Designing a minibinder against ribonuclease VapC

This site on ribonuclease VapC, from a Gammaproteobacteria bacterium, posed a problem of mixed chemistry. Its largely helical surface set alanines and larger aliphatic side chains among glutamines and charged residues, so a binder had to cover nonpolar groups while compensating polar ones for the water they lost. The structures and effects on binding described here were a prediction model's estimates, presumably sensible but never measured.

Target sequence: MKYMLDTNICIYAIKGGDPHLDQRLDKCETGDLVMSAITLGELETGFAKSRAPDAARQQAAAIFQAVSVAPFDEAAARAFGQVQSAAPAKRGAYDRQIAAHAISLGLPVVTNNERDFEGIPGLNVENWTTSTTTDRGADAQGNQASERPDP

Starting binder, 63 residues: MKLTTEELRELALEWVEEYGLDPEIAQDFADFIAKKGFDIESAEIAKNYFLVFPRFYNIIKTQ

In silico complex, binder last:
């Protein structure tokens, strides 16, 4: 395990259309990529809201073959308490749970928006959707965690 | 109606050529769909499944 994909990156990979993400995925090998069970829950929520839930899940089947699901265990839950103390989320703390999970596993988070993870101590962040480095800025925490923005 | 594995492979050969991909992806895509047991009813639906598969091909393929 080398990288934890956030939920938005998983959605981008399913939808396609980002050549930088495609290039980075092309360099990955079996066992490199993980998602949090929190991310799986968000993806499954999106499938359940689809007009054809089984078809939506089946269309995404390649990602579930390529990316393992890490259980959100006790170590992740304890890290979440520390993350919330140091960098509190507003509402809908999915990105804080994903960040804490990555910290507990010693992995960087891969995202399309570094601002969602800004200011979290001990977290390494990579953006695979642009050539922009990890620039920082004030951004609303929950803008991508629960509602899955369009690219 | 559903597409056979051979029909899926033939469609995927056209798509690997269209997108400049490795021709081996076409066979492996058809095998992936067969292994999952998905019933795919049209070329349009098959293409939706295909467009996701090459992004993960290097991770999915066995040694």

Each design was made from the best so far, the incumbent, and compared with it.

The first mutation was F56L, in binder helix 3, where Phe56 lay against target Ala13, Leu25, Ala62, Ile63 and Ala66. Predicted affinity was far lower, and the binder could no longer be placed reliably. Leucine is also hydrophobic, but was probably too small to span this patch.

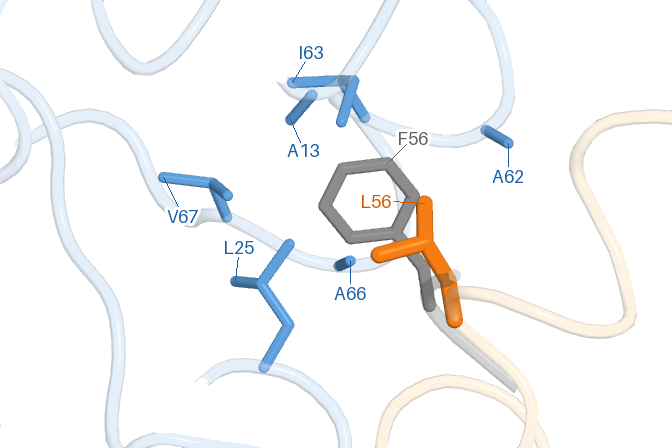
F56L, with the old side chain gray, the new one orange and target residues, including Ala13, Leu25 and Ile63, blue. Each close-up shows one of several predicted models, with close polar atoms joined by dashes; the discussion ignores those that don't recur across predictions.

I60L changed a helix 3 residue that touched target Ala62, Gln65 and Ala66. The design came out far ahead in the prediction and became the incumbent. Leu60 kept the same partners, while binder Asn48 gained a hydrogen bond to target Gln58 and binder Phe32 and Phe38 lost some packing. Moving the side chain's branch away from the backbone may have suited the helix better.

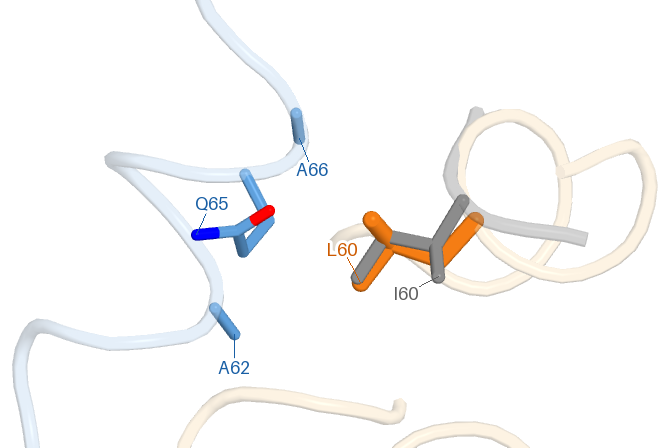
I60L beside target Ala62, Gln65 and Ala66.

T5V replaced a helix 1 threonine that had no lasting contact with the target. Predicted affinity was essentially unchanged, and the mutation was not kept. Valine likewise found no steady partner.

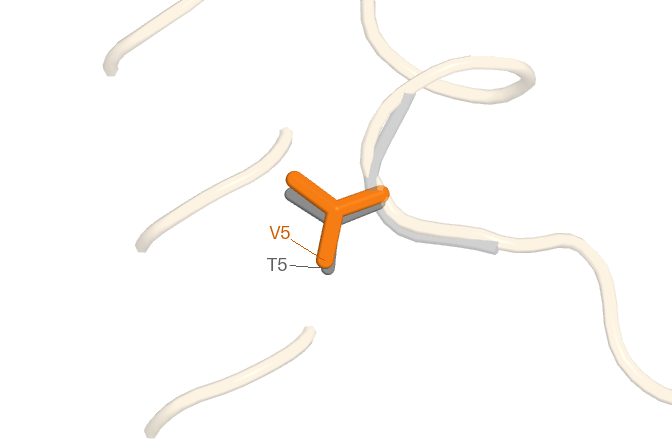
T5V, with no target residue near enough to draw.

F32M, F38L, I45M and F56Y came together. Binder Phe32, in helix 2, touched target Gln65, and loop residue Phe38 grazed target Ala61 and Gln65. In helix 3, Ile45 met target Gln58 and Phe56 occupied its nonpolar patch. The design was far inferior by the score and had no dependable binding geometry. Burying tyrosine's hydroxyl could have been costly, although no mutation could be singled out.

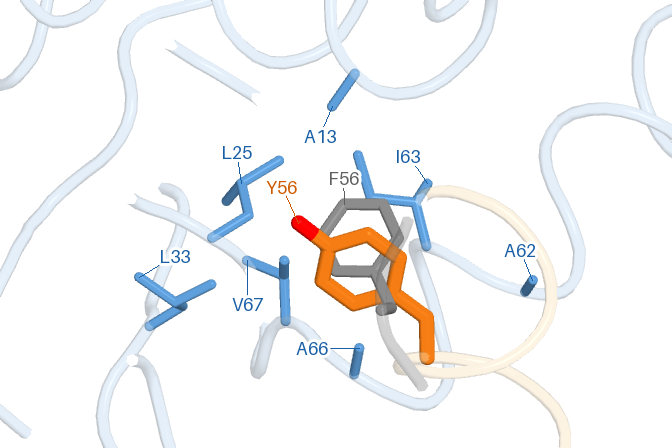
F56Y among target residues including Ala13, Leu25, Leu33 and Ile63.

N48S shortened the helix 3 asparagine that hydrogen-bonded to target Gln58 and rested against Gln59. It was predicted to impair binding greatly. Ser48 still touched target Gln59 but lost the hydrogen bond, perhaps for lack of reach, and binder Leu60 lost contact with target Ala62.

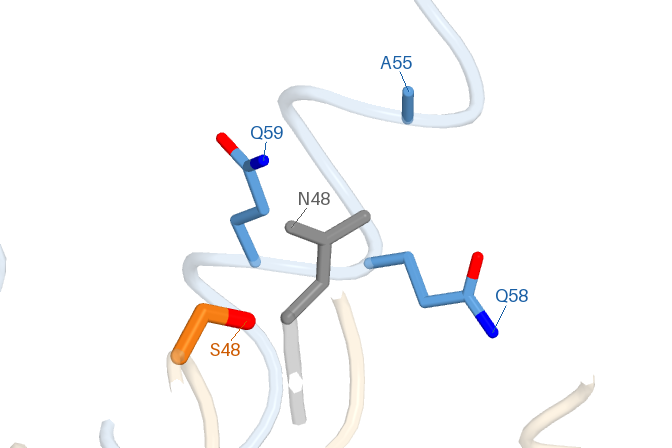
N48S near target Ala55, Gln58 and Gln59.

R55I replaced a helix 3 arginine that formed a salt bridge with target Asp22, lay against Gly16 and hydrogen-bonded to the backbone of Ala13 and Ile14. The design fell far behind in the prediction, with no well-defined complex. Isoleucine offers neither charge nor side-chain hydrogen-bond donors, which likely explained the loss.

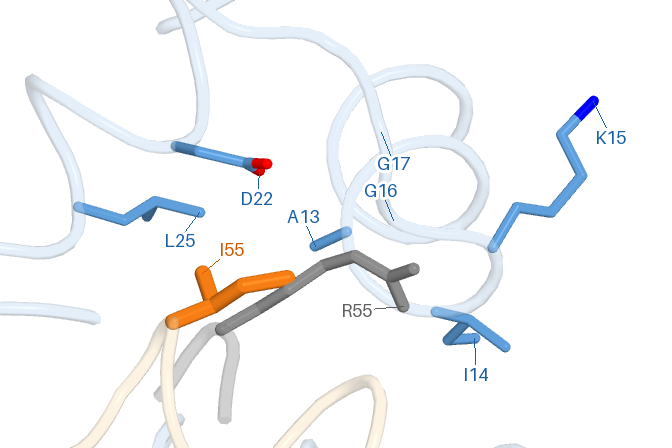
R55I near target Ala13, Ile14, Gly16 and Asp22.

I45L, Y49Q, F56M and I59L all altered helix 3. Binder Ile45 and Tyr49 touched target Gln58, Tyr49 also met target Ala61, and Phe56 covered its patch. Binder Ile59 nestled against target Cys28, Glu29, Leu33 and Ala66, its backbone hydrogen-bonding to Thr30. Predicted affinity was much lower, and the binder's position became uncertain. Exchanging rigid rings for flexible chains was one plausible cause.

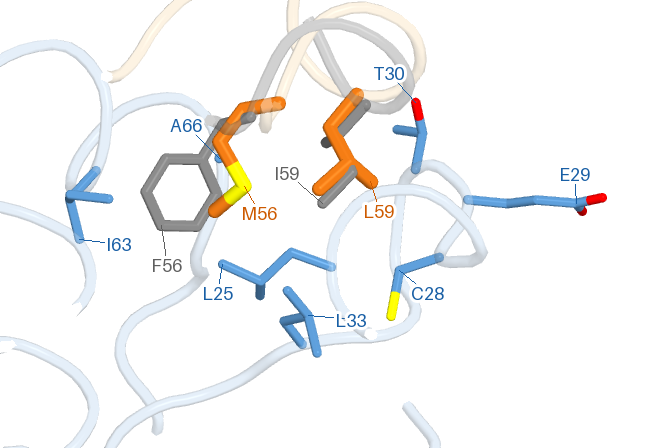
I59L and F56M with target residues including Leu25, Cys28, Leu33 and Ala66.

The next design combined T5V and R9K in helix 1, L21S in a loop and P54R in helix 3. Of the old residues, only Pro54 brushed the target, at Asp26. The design was superior by the score, and all four mutations entered the incumbent. None of the new residues contacted the target steadily, but binder Phe32 and Phe38 regained their earlier packing, while Asn48 lost its hydrogen bond. Proline lacks the backbone NH that a helix uses for hydrogen bonding, so replacing it may have steadied helix 3, though this design did not isolate that effect.

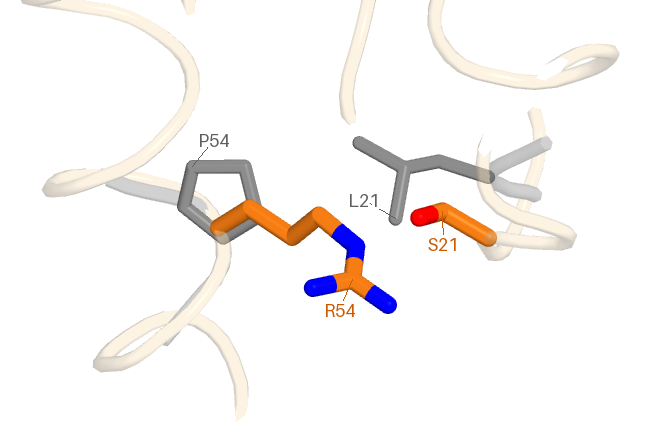
P54R and L21S, with no target residue near enough to draw.

F53L, R55Q, I59L and Q63L followed. Binder Phe53 touched target Ala62, while binder Arg55 and Ile59 held the partners described above. The binder's terminal Gln63 lay against target Thr30 and hydrogen-bonded to Gln65. The set was predicted to impair binding severely, and no trustworthy arrangement emerged. Glutamine at 55 could donate hydrogen bonds but could not form the salt bridge, which may have contributed.

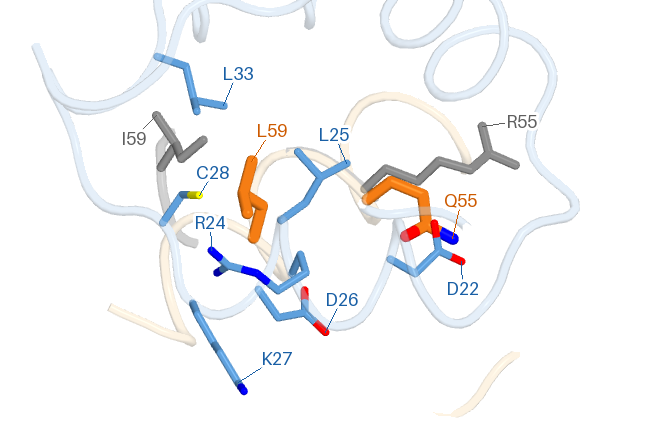
R55Q and I59L, laid onto the earlier design's pose, near target Asp22, Leu25, Cys28 and Leu33.

Another design carried K36R, F38L, R55T and L60A. Binder Lys36, in helix 2, hydrogen-bonded to target Gln65; Phe38 covered target Gln58 and Ala61; Arg55 paired with target Asp22; and Leu60 met target Gln65 and Ala66. It came out far behind in the prediction and could not be positioned with confidence. The shorter residues at 55 and 60 probably sacrificed both polar and nonpolar contacts.

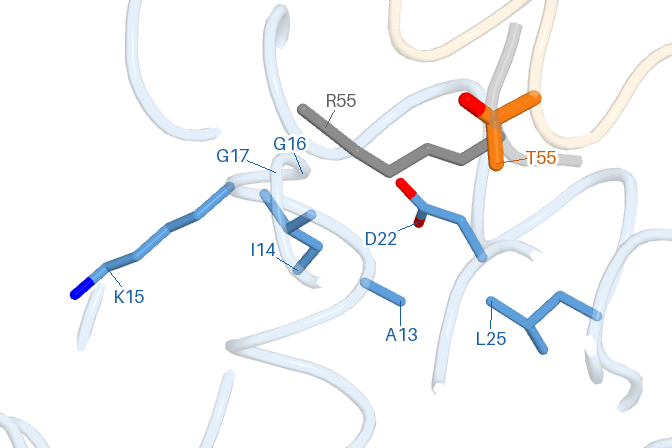
R55T near target Ala13, Ile14, Gly16 and Asp22.

K36R, Y49I, R55Q and L60R revisited three of those positions, along with binder Tyr49, which now hydrogen-bonded to target Gln58 and lay across Gln58 and Gln59. Predicted affinity was far lower, again without a settled complex. Losing Arg55 was a suspect, as were removing the tyrosine and placing a charge beside target Ala66.

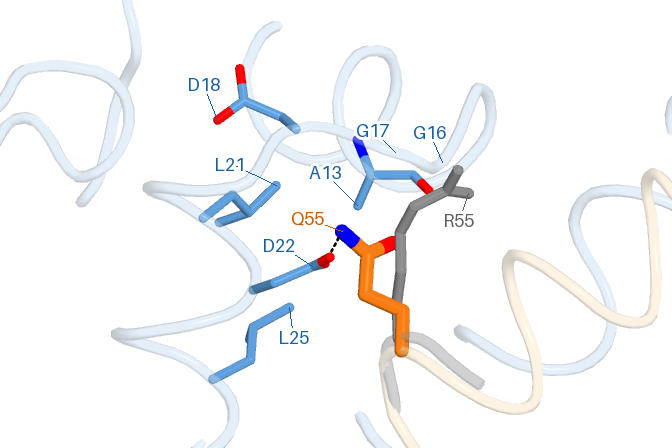
R55Q near target Ala13, Gly16 and Asp22.

L3I changed a loop residue near the binder's N terminus that had no steady target partner. The design was inferior by the score. Ile3 made no lasting contact either, though binder Phe32 and Phe38 lost some packing and new hydrogen bonds formed to target Gln58 and Gln59. The contacts gave no clear explanation.

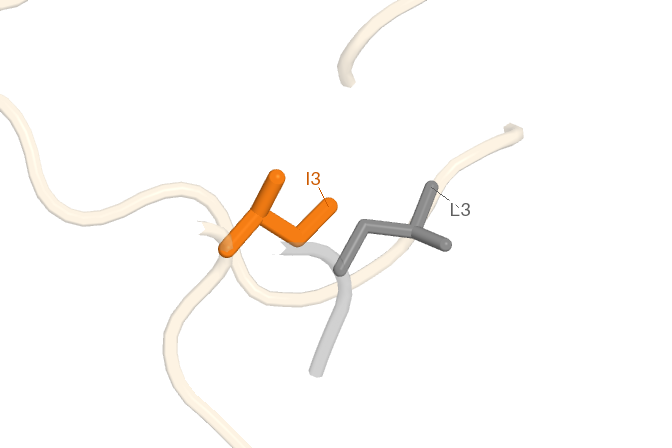
L3I, with no target residue near enough to draw.

V5T, K9R, S21L and L60I restored four starting residues, at positions where only Leu60 touched the target, at Gln65 and Ala66. The design drew level in the prediction, and the incumbent stayed. Ile60 added contact with target Ala62, and binder Arg54 formed a salt bridge with target Asp22. This sequence differed from the start only by P54R, suggesting that this mutation carried much of the gain and that leucine at 60 mattered less once it was present.

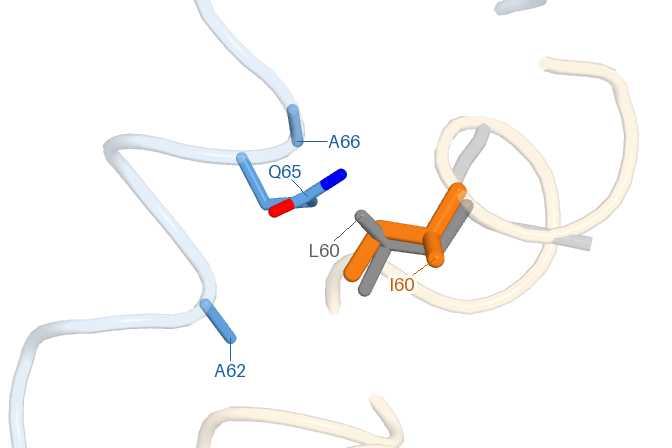
L60I beside target Ala62, Gln65 and Ala66.

D28A removed a helix 2 carboxylate that had no regular target contact. Predicted affinity held steady, and the mutation was set aside. Ala28 also stayed off the interface, so the charge appeared dispensable.

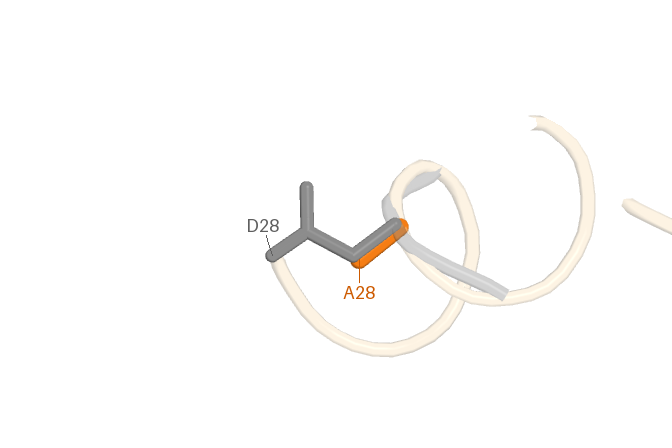
D28A, with no target residue near enough to draw.

A30G trimmed another helix 2 residue without a target partner. It was comparable by the score and was not retained. Gly30 made no steady contact, but binder Phe32 lost its packing and binder Val5 met target Gln58, Ala61 and Gln65. Similar scores could evidently conceal different modelled arrangements.

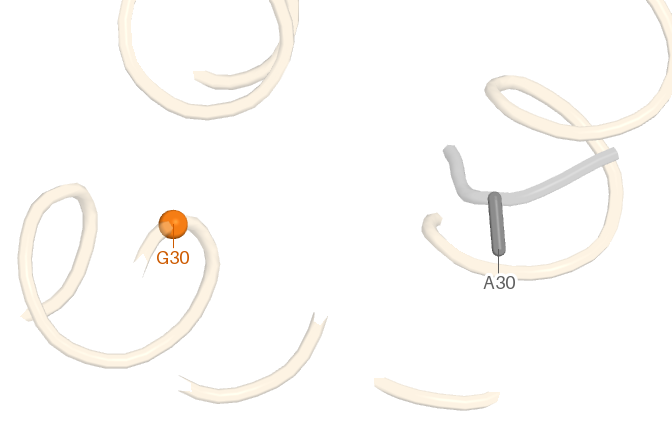
A30G, with the old binder laid onto the new pose and no target residue near enough to draw.

E14K, F38Y, L60I and T62S came next. Binder Glu14, in helix 1, had no steady partner; Phe38 covered target Gln58 and Ala61; Leu60 met target Gln65 and Ala66; and Thr62, in helix 3, hydrogen-bonded to target Thr30. Predicted binding was about the same, leaving the incumbent in place. Tyr38 and Ile60 preserved the packing, and Ser62 added backbone-mediated hydrogen bonds with target Thr30. These may have offset the loss of binder Lys36's hydrogen bond and Arg55's salt bridge.

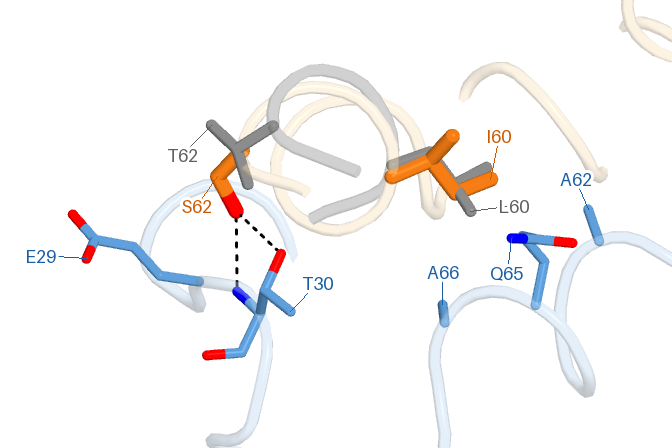
L60I and T62S near target Thr30, Ala62, Gln65 and Ala66.

L60E put a carboxylate where leucine touched target Gln65 and Ala66. Predicted affinity was much lower. Glu60 hydrogen-bonded to target Gln65 but no longer covered Ala66, and binder Lys36 and Asn58 lost hydrogen bonds to target Gln65 and Asp26, respectively. The new bond probably could not repay the cost of stripping water from a charge and giving up nonpolar packing.

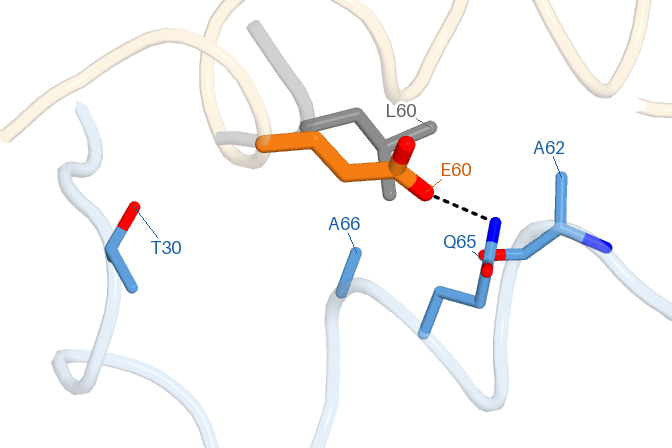
L60E near target Thr30, Ala62, Gln65 and Ala66.

F38Y, on its own, added a hydroxyl to the ring lying against target Gln58 and Ala61. The design came out behind in the prediction. Tyr38 traded that packing for a hydrogen bond to target Gln65, and binder Phe32 and Tyr49 also lost contacts. Because tyrosine had packed normally in the earlier combination, its cost seemed to depend on context.

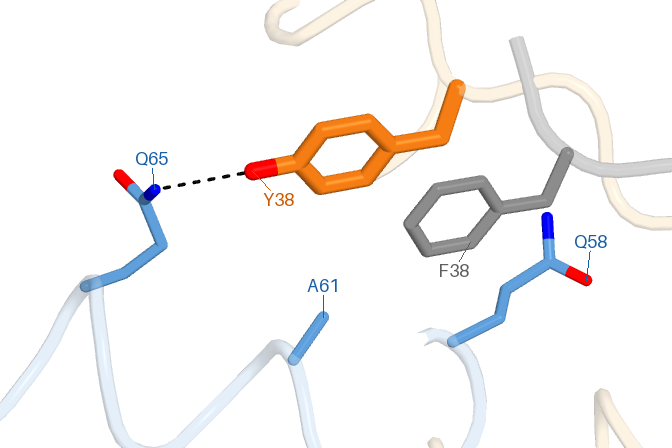
F38Y near target Gln58, Ala61 and Gln65.

The best design overall carried T5V, R9K, L21S, P54R and I60L. Its predicted affinity was far higher than the starting binder's, and its interface was modelled with confidence.

Final sequence: MKLTVEELKELALEWVEEYGSDPEIAQDFADFIAKKGFDIESAEIAKNYFLVFRRFYNILKTQ

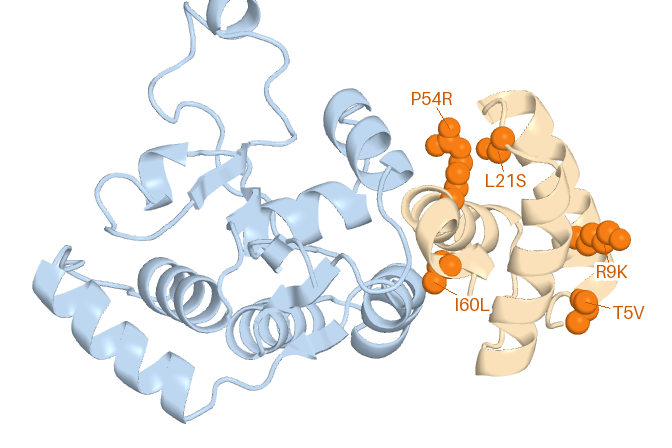
The final complex, with the target pale blue, the binder pale orange and side chains that differ from the start as orange spheres.

The predictions favored an interface carried by binder helix 3. They preferred phenylalanine at 56 over the target's nonpolar patch, and arginine at 55 within reach of target Asp22 and the backbone of Ala13 and Ile14; every design replacing either fell far behind. Binder position 60 called for leucine or isoleucine against target Ala66, and position 48 for asparagine over serine. Binder Phe32, Lys36, Tyr49, Phe53, Ile59 and Gln63 supplied further contacts, but were changed only in groups, so their individual worth remained uncertain. Phenylalanine was the safer choice at 38. The predictions argued against shrinking the central side chains, putting an acid at 60 and, by inference, leaving proline at 54 in the binding helix.